Client: How does a helical minibinder grip a fairly flat strand surface, where small hydrophobic side chains mix with polar groups beside a glycine-rich loop? My target is the DUF4843 domain-containing protein from Chryseolinea.

Target: MKRTLTYLAVTLLSAMIISACKKDDDETYNCPISLSTKAPADGLVVYSVTLESGAGVANLITYQGTSGKVTLNNPDLPFHVTIDVKTDDIISIATNVTAMHGKIAVGYAFSDPGGVVPEVDTQYCEN

Starting binder: QNLEEELEKKIKELIEKIKNPKTRKVAQMLYDEVQKDPKARKIFSETFREFLENSGDEDVVYEAYIKVVRAMKEAQ

The two are predicted to dock like this:
């Protein structure tokens, strides 16, 4: 075994240690995200919580359903749900999500049948 | 133009094959909206190609809806 092989092994081990230390310090990032609006017309809303890259989880999702708020504990991602809404109905999604070296998108998208009054909002949780 | 017509025909066929009725409703509404707006039609065609490539994954339909609604909002 030459010194070159020993140097390579030590270098690789040092790189793994540095990466592990960095991950321990910033491994997770928790975001409370709440979005709301009023339906500008009769139409269809899609609520969405998706993992766009890396890793992450949803700890809690609360959305406005047809019969009131619906709360989901630790739902799987991706999460989508479709709700028929009428003019002035509440469109609301509130989440607690945790990024684990990843990017989580939380949002809603509304359209009426004519596409005249689209409404959309998205917020991200990322580390 | 002829490529766009062929893609639209294929999309209609795939929408009819979607088994989940809520997912099919989203795809139908999205398809109807994009017929009225050339910018939305372009975005839909590009995004729905990804749906075709992923063997009809329903999550892609919802993601396409969000993207098209965003594009329609931004065009206003």
């Amino acid at each position: 075994m030459k010194r070159t092989l020993t140097y390579l092994a030590v270098t690789l081990l040092s790189a793994m240690i540095i990466s592990a230390c960095k991950k321990d310090d910033d491994e997770t990032y928790n975001c409370p995200i709440s979005l709301s609006t009023k339906a500008p017309a009769d139409g269809l809303v899609v609520y969405s919580v998706t993992l766009e890259s890396g890793a992450g989880v949803a700890n809690l999702i609360t959305y406005q359903g047809t019969s009131g708020k619906v709360t989901l504990n630790n739902p799987d991602l991706p999460f989508h749900v479709t709700i028929d809404v009428k003019t002035d109905d509440i469109i609301s999604i509130a989440t607690n999500v945790t990024a684990m070296h990843g990017k989580i998108a939380v949002g809603y998208a509304f359209s009426d049948p004519g596409g005249v009054v689209p409404e959309v909002d998205t917020q991200y949780c990322e580390n | 133009q002829n490529l766009e017509e062929e893609l639209e025909k294929k999309i209609k066929e795939l929408i009819e094959k979607i088994k989940n009725p809520k997912t099919r409703k989203v795809a139908q509404m999205l398809y109807d909206e994009v017929q009225k707006d050339p910018k939305a039609r372009k975005i839909f065609s590009e995004t729905f190609r990804e749906f075709l490539e992923n063997s009809g994954d329903e999550d892609v339909v919802y993601e396409a809806y969000i993207k098209v609604v965003r594009a329609m909002k931004e065009a206003q």

Consultant: It has to cover the greasy patches while leaving polar groups with partners. Here binder helix 2 lies by target L44, T82 and P113, and helix 4 runs from target H80 across A109 to V120. All structures and outcomes we discuss are computed, not measured, and real binding may differ.

Client: With D59M/R70E, would you expect a stronger or weaker binder?

Consultant: Weaker, by prediction, so we keep the starting design. Binder D59 rests against target P78 and H80, while R70 covers target V120 and hydrogen-bonds to T122. The mutant has no reliable placement. Glutamate may lack arginine's reach, but either mutation could be responsible.

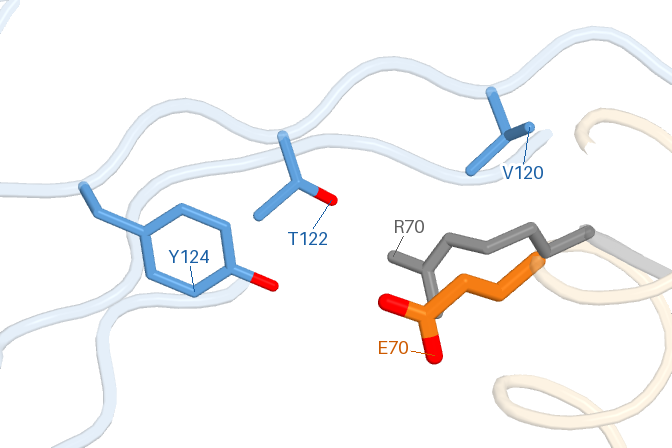
R70E overlaid on the earlier pose near target V120 and T122, with the old side chain gray, the new one orange and target residues blue. Here and below, any dashes link polar atoms that lie close in one sampled model; the discussion ignores those that don't recur across predictions.

Client: Is K22E/M29F bad news for binding?

Consultant: No, predicted binding rises sharply, making this the best design so far. Binder F29 keeps methionine's contacts with target L44, S111 and P113 and adds D112. Position 22 grazes target T82 either way, and binder E33 loses a hydrogen bond to the target G115 backbone. A broad ring plausibly covers this shallow patch better, though E22 may contribute.

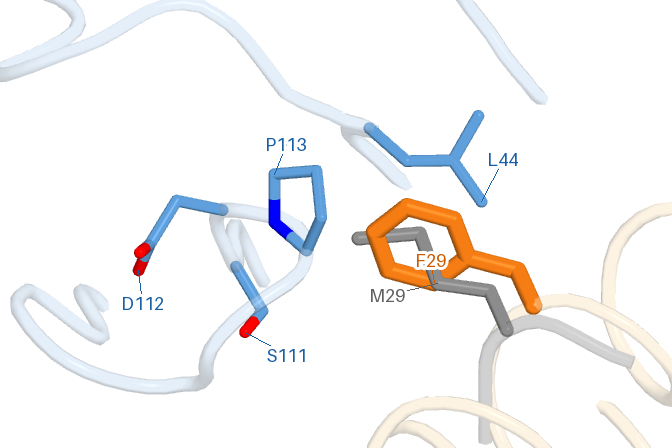
M29F beside target L44, S111, D112 and P113.

Client: Does R70L/K73F leave binding intact?

Consultant: No, it is predicted to impair binding severely. Binder R70 hydrogen-bonds to target T122, and K73 lies across target P118 and V120 while pairing with E119. The mutant finds no convincing pose, which suggests this strand suits long chains with polar tips.

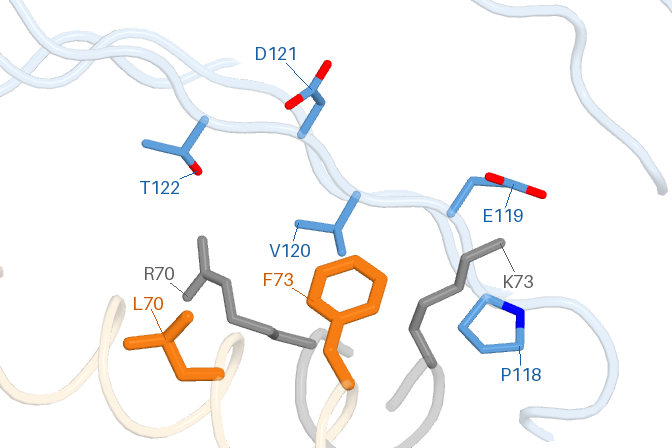
R70L/K73F overlaid on the earlier pose, along target P118 to T122.

Client: Does F29L/K36S make it bind better?

Consultant: No, it is expected to bind worse. Binder L29 keeps only target L44, giving up S111, D112 and P113, and S36 loses lysine's faint touch on target P113 and G114. The missing ring seems the likelier cause.

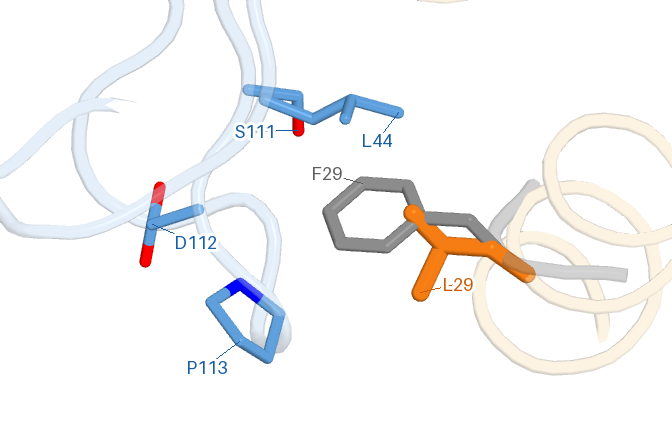
F29L beside target L44, S111, D112 and P113.

Client: Say we introduce E22F/Y62I. Gain, loss or no real change?

Consultant: A large predicted loss, with no dependable pose. Binder E22 only brushes target T82, whereas Y62 sits against target V46 and H80. Isoleucine may be too short to replace that ring, although a bulky F22 could also interfere.

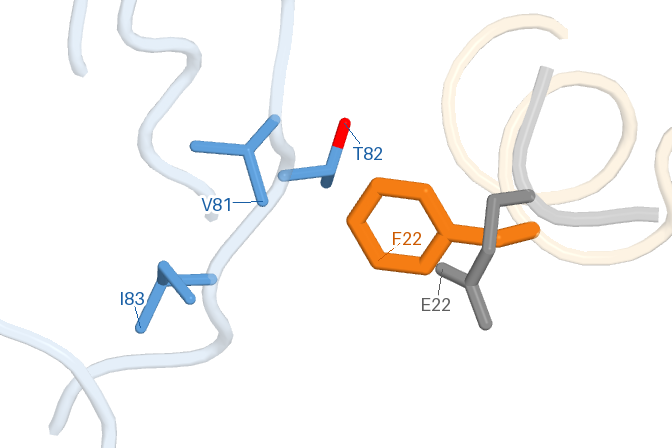
E22F overlaid on the earlier pose near target V81, T82 and I83.

Client: Would you call D59L/I66W stronger or weaker?

Consultant: Much weaker in the prediction. Binder D59 lightly touches target P78 and H80, and I66 meets target A109. The mutant cannot be placed with confidence, so it is only an inference that tryptophan crowds the space between helix and strands.

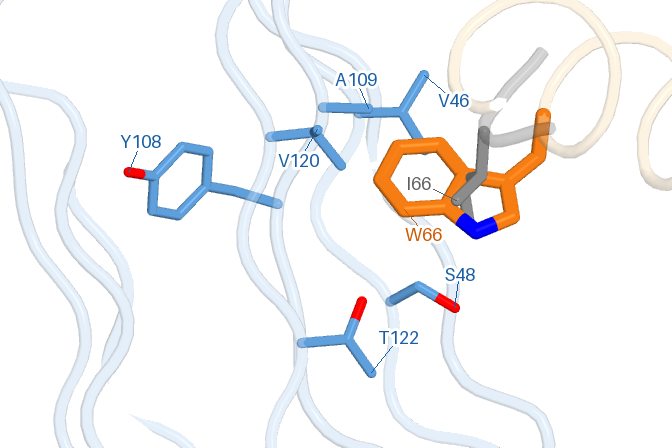
I66W overlaid on the earlier pose near target V46, S48 and A109.

Client: Frankly, does E33I/D59E spell trouble?

Consultant: No, modelled binding improves, and this becomes the best design so far. Binder E59 settles against target P78 and H80 and hydrogen-bonds to H80, probably thanks to its extra carbon. I33 gives up glutamate's hydrogen bond to target S111 and only skims the loop, while binder Y65 loses packing against target L44. The contacts point to E59, but the mutations come together.

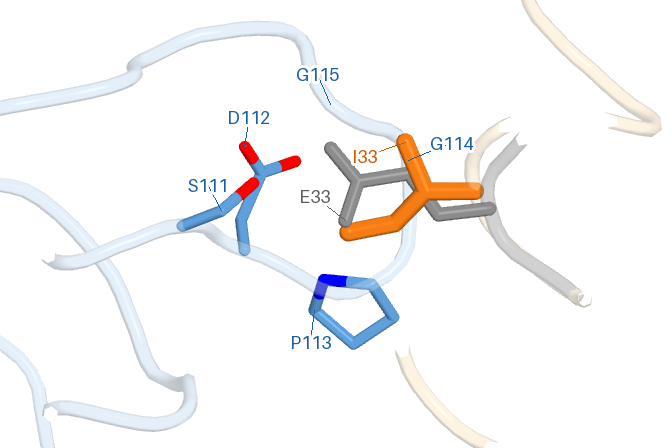
E33I beside target S111 to G115.

Client: Does binding survive D32E/M72L?

Consultant: Yes, predicted binding is essentially untouched, and the pair is not carried forward. Binder E32 just reaches target P113, where aspartate has no stable contact. L72 covers target G115 and P118 as methionine does.

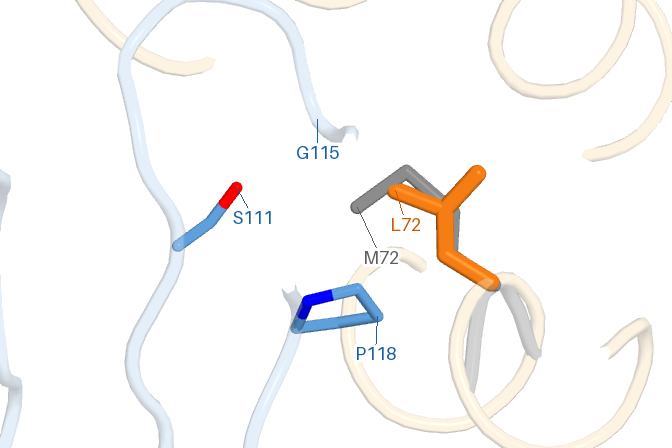
M72L near target S111, G115 and P118.

Client: Quick question: does K36V/K73Y improve binding?

Consultant: No, computed binding is far worse, and the binder docks differently. Binder K73's salt bridge to target E119 and packing on P118 and V120 disappear, with Y73 landing on target L44, T82 and D84. Binder position 36, previously free, meets target P78. Lysine may help hold the original alignment.

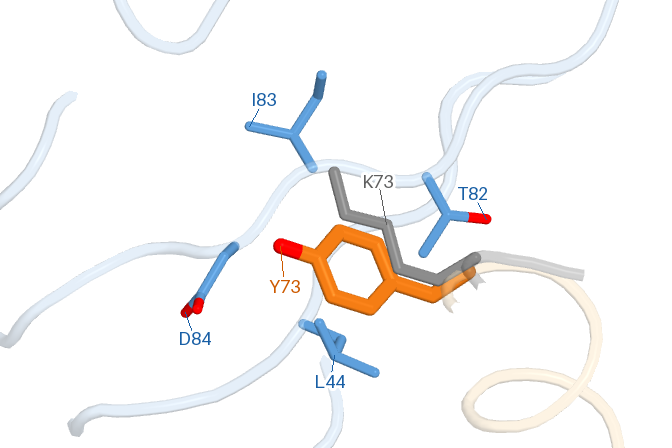
K73Y near target L44, T82 and D84, with the old binder overlaid on the new pose.

Client: Suppose we build in K25R/V69S. Gain, loss or neither?

Consultant: A predicted loss. Binder R25 preserves the salt bridge to target D84. S69 trades valine's packing against target A109, F110 and P118 for a hydrogen bond to S111. Nearby, binder M72 and K73 lose some packing, though I66 gains some and K73 adds a backbone hydrogen bond. Polar contacts apparently fail to repay the lost hydrophobic cover.

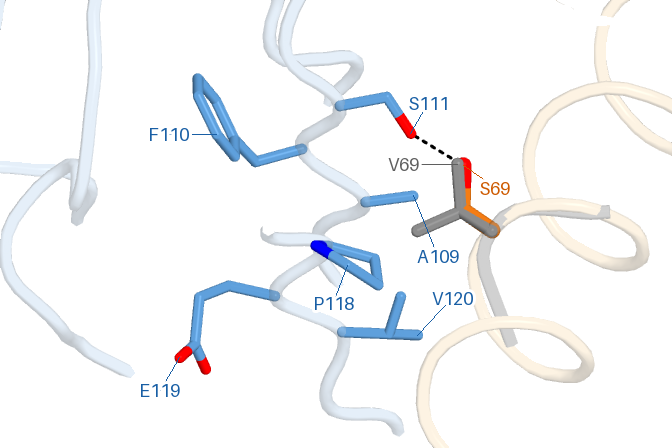
V69S among target A109, F110, S111 and P118.

Client: If we make E22K/I33Q, is the binder stronger or weaker?

Consultant: Weaker, as modelled. Binder K22 keeps the packing and backbone hydrogen bond at target T82 but loses glutamate's bond to its side chain. Q33 replaces light loop contacts with a hydrogen bond to the target P113 backbone, and binder K25 gains target L44 as F29 slips off it. Either mutation could account for the drop.

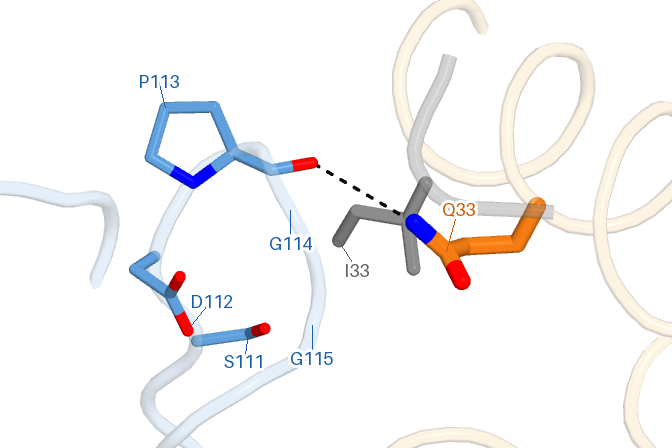
I33Q beside target S111 to G115.

Client: Is V26H/E59G bad news?

Consultant: Yes, predicted binding suffers badly. Binder V26 sits on target V46 and T82; histidine swaps V46 for L44 and hydrogen-bonds to target T82 and D84. Meanwhile binder K25 loses its salt bridge, E22 loses much of its hold on T82, and G59 all but releases target H80. Despite new bonds from binder E63 to target S48 and H80, the exchange looks costly, and glycine may also loosen the helix.

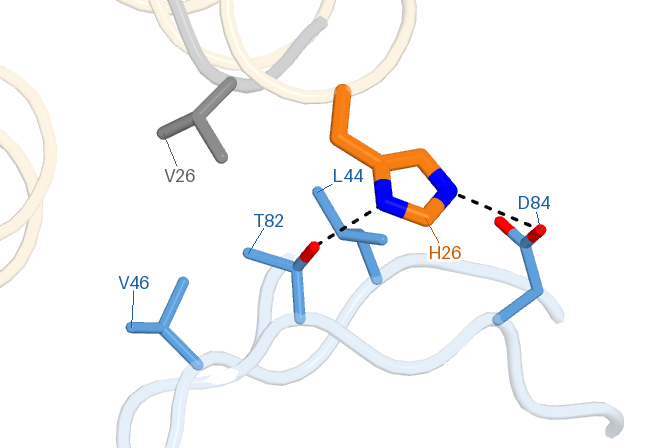
V26H among target L44, V46, T82 and D84.

Client: Does E22D/M72K preserve binding?

Consultant: Yes, expected binding hardly moves, so the best design so far stands. The shorter binder D22 loses its hydrogen bonds to target T82. K72 still covers target G115 and P118 and adds a bond to the G115 backbone. These effects may cancel, or both may be small.

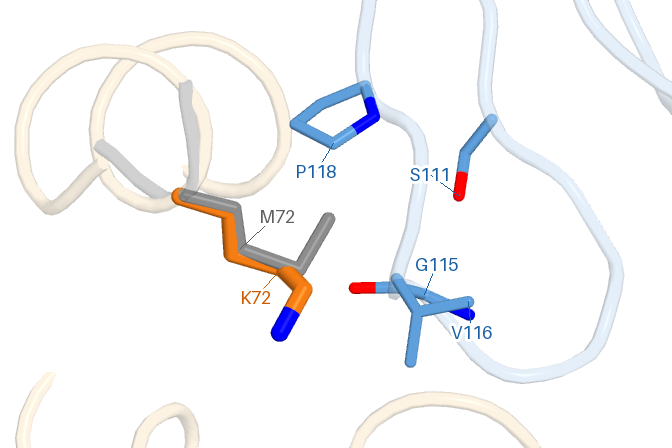
M72K near target G115, V116 and P118.

Client: Does Y62R/I66M bind the target better?

Consultant: No, it is predicted to bind worse, in another pose. Binder position 62 leaves target V46 and H80 for G115, and position 66 moves from grazing target S48 and A109 to lying on S111 and D112. Both mutants lacking Y62 do poorly, hinting that its ring helps seat the helix.

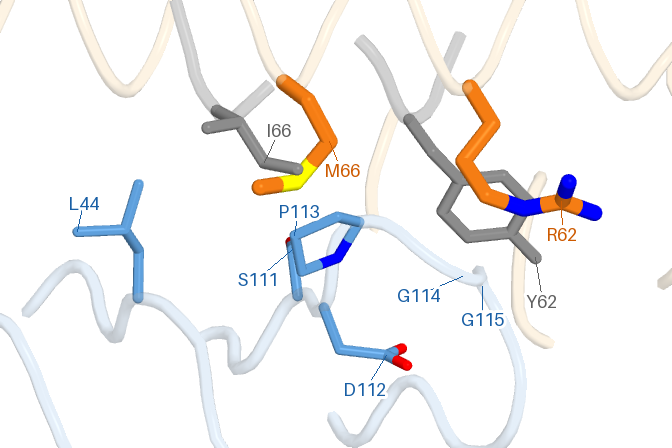
Y62R/I66M near target S111, D112 and G115, with the old binder overlaid on the new pose.

Client: Say we engineer K25R/I66L. Gain, loss or no real change?

Consultant: No real change is predicted, and neither mutation is kept. Binder R25 pairs with target D84 just as lysine does. L66 sits more firmly on target A109 than isoleucine, without evident benefit. Both swaps conserve the chemistry, which probably explains the tolerance.

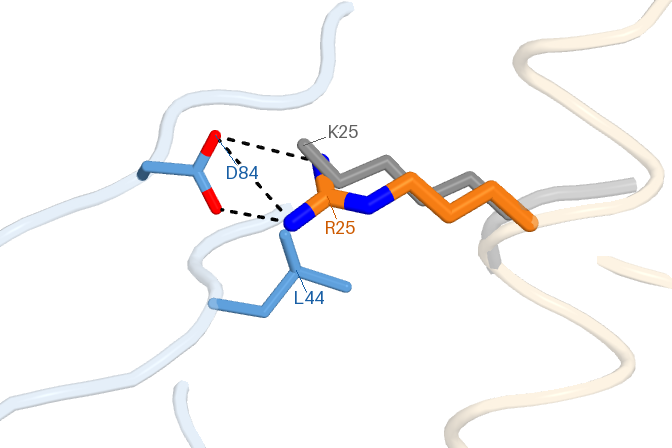
K25R beside target L44 and D84.

Client: Would F29I/Y65F give a stronger or weaker binder?

Consultant: Far weaker by prediction, and the pose shifts. Binder Y65 hydrogen-bonds to the backbone of target L44 and S111 while resting on V46 and A109; F65 makes no lasting contact. Position 29 leaves its patch around target P113 for V120. The tyrosine hydroxyl may be an anchor, but losing the F29 ring clouds that reading.

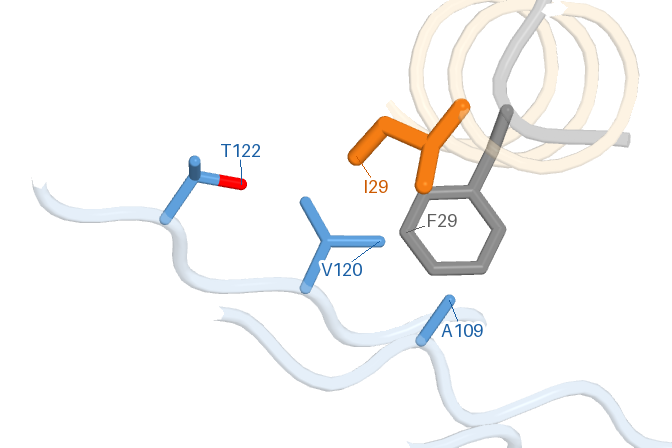
F29I near target A109, V120 and T122, with the old binder overlaid on the new pose.

Client: Honestly, is Y65G/K73N bad for binding?

Consultant: Yes, modelled binding falls steeply, and the binder relocates. G65 retains none of tyrosine's contacts. Binder position 73 leaves target P118, E119 and V120 to touch T82 and hydrogen-bond to its backbone. Two likely anchors go at once, so their shares are unclear.

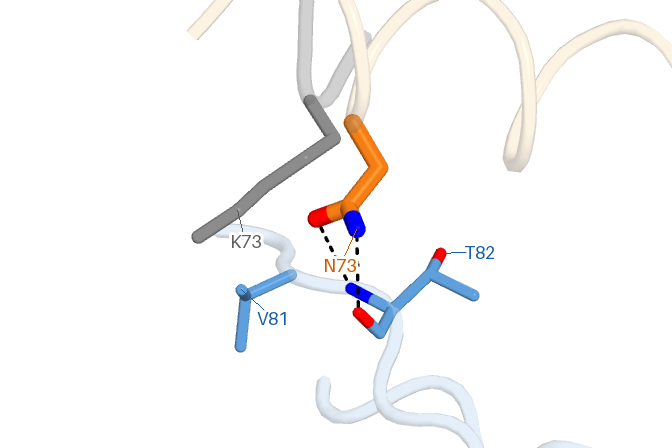
K73N near target V81 and T82, with the old binder overlaid on the new pose.

Client: Does D37N/M72L leave binding intact?

Consultant: Yes, and predicted binding improves, giving a new best design so far. Binder D37 has no consistent contact, but N37 hydrogen-bonds to the backbone of target G114 and G115. L72 keeps methionine's contacts with target G115 and P118, and binder F29 gains target G43. Since M72L is neutral alongside D32E, the likelier contributor is asparagine, whose amide can donate hydrogen bonds where a carboxylate cannot.

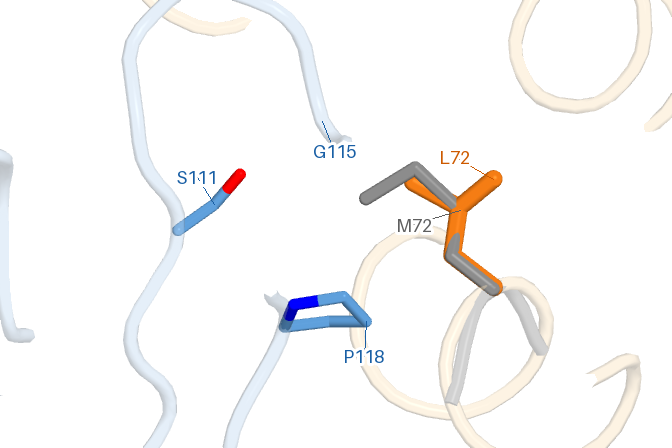
M72L beside target S111, G115 and P118.

Client: Which design is best overall?

Consultant: The one carrying K22E/M29F/E33I/D37N/D59E/M72L. It is predicted to bind far better than the start, with a confidently modelled interface.

Final binder: QNLEEELEKKIKELIEKIKNPETRKVAQFLYDIVQKNPKARKIFSETFREFLENSGDEEVVYEAYIKVVRALKEAQ

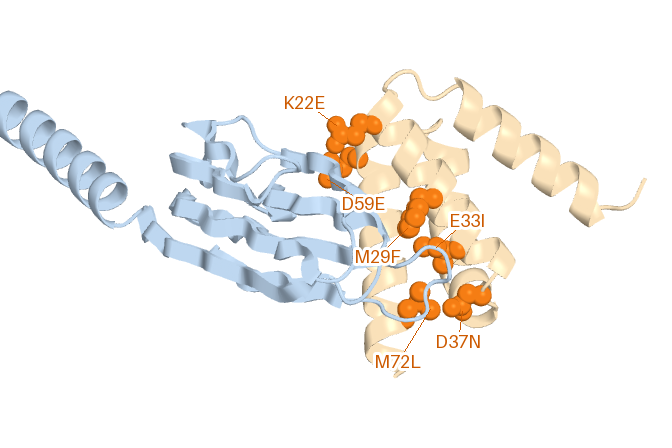
The final complex, with the target pale blue, the binder pale orange and side chains that differ from the start as orange spheres.

Client: So what does this target want from a binder?

Consultant: The predictions favor an aromatic and hydrophobic center, though paired mutations leave individual roles inferred. Binder F29 spans target L44 and P113, Y62 covers target V46 and H80, and Y65 combines packing with backbone hydrogen bonds. Compact valines suit binder positions 26 and 69.

Around that center, they favor polar side chains that reach a partner: binder E22 to target T82, lysine or arginine at 25 to D84, N37 to the glycine loop, E59 to H80, R70 to T122 and K73 to E119. Binder position 72 accepts methionine, leucine or lysine, and 66 accepts isoleucine or leucine.

They disfavor mutants that remove the central rings, put tryptophan at 66 or strip the positive charges from 70 and 73. They also warn against buying a new hydrogen bond at the cost of existing packing or a salt bridge.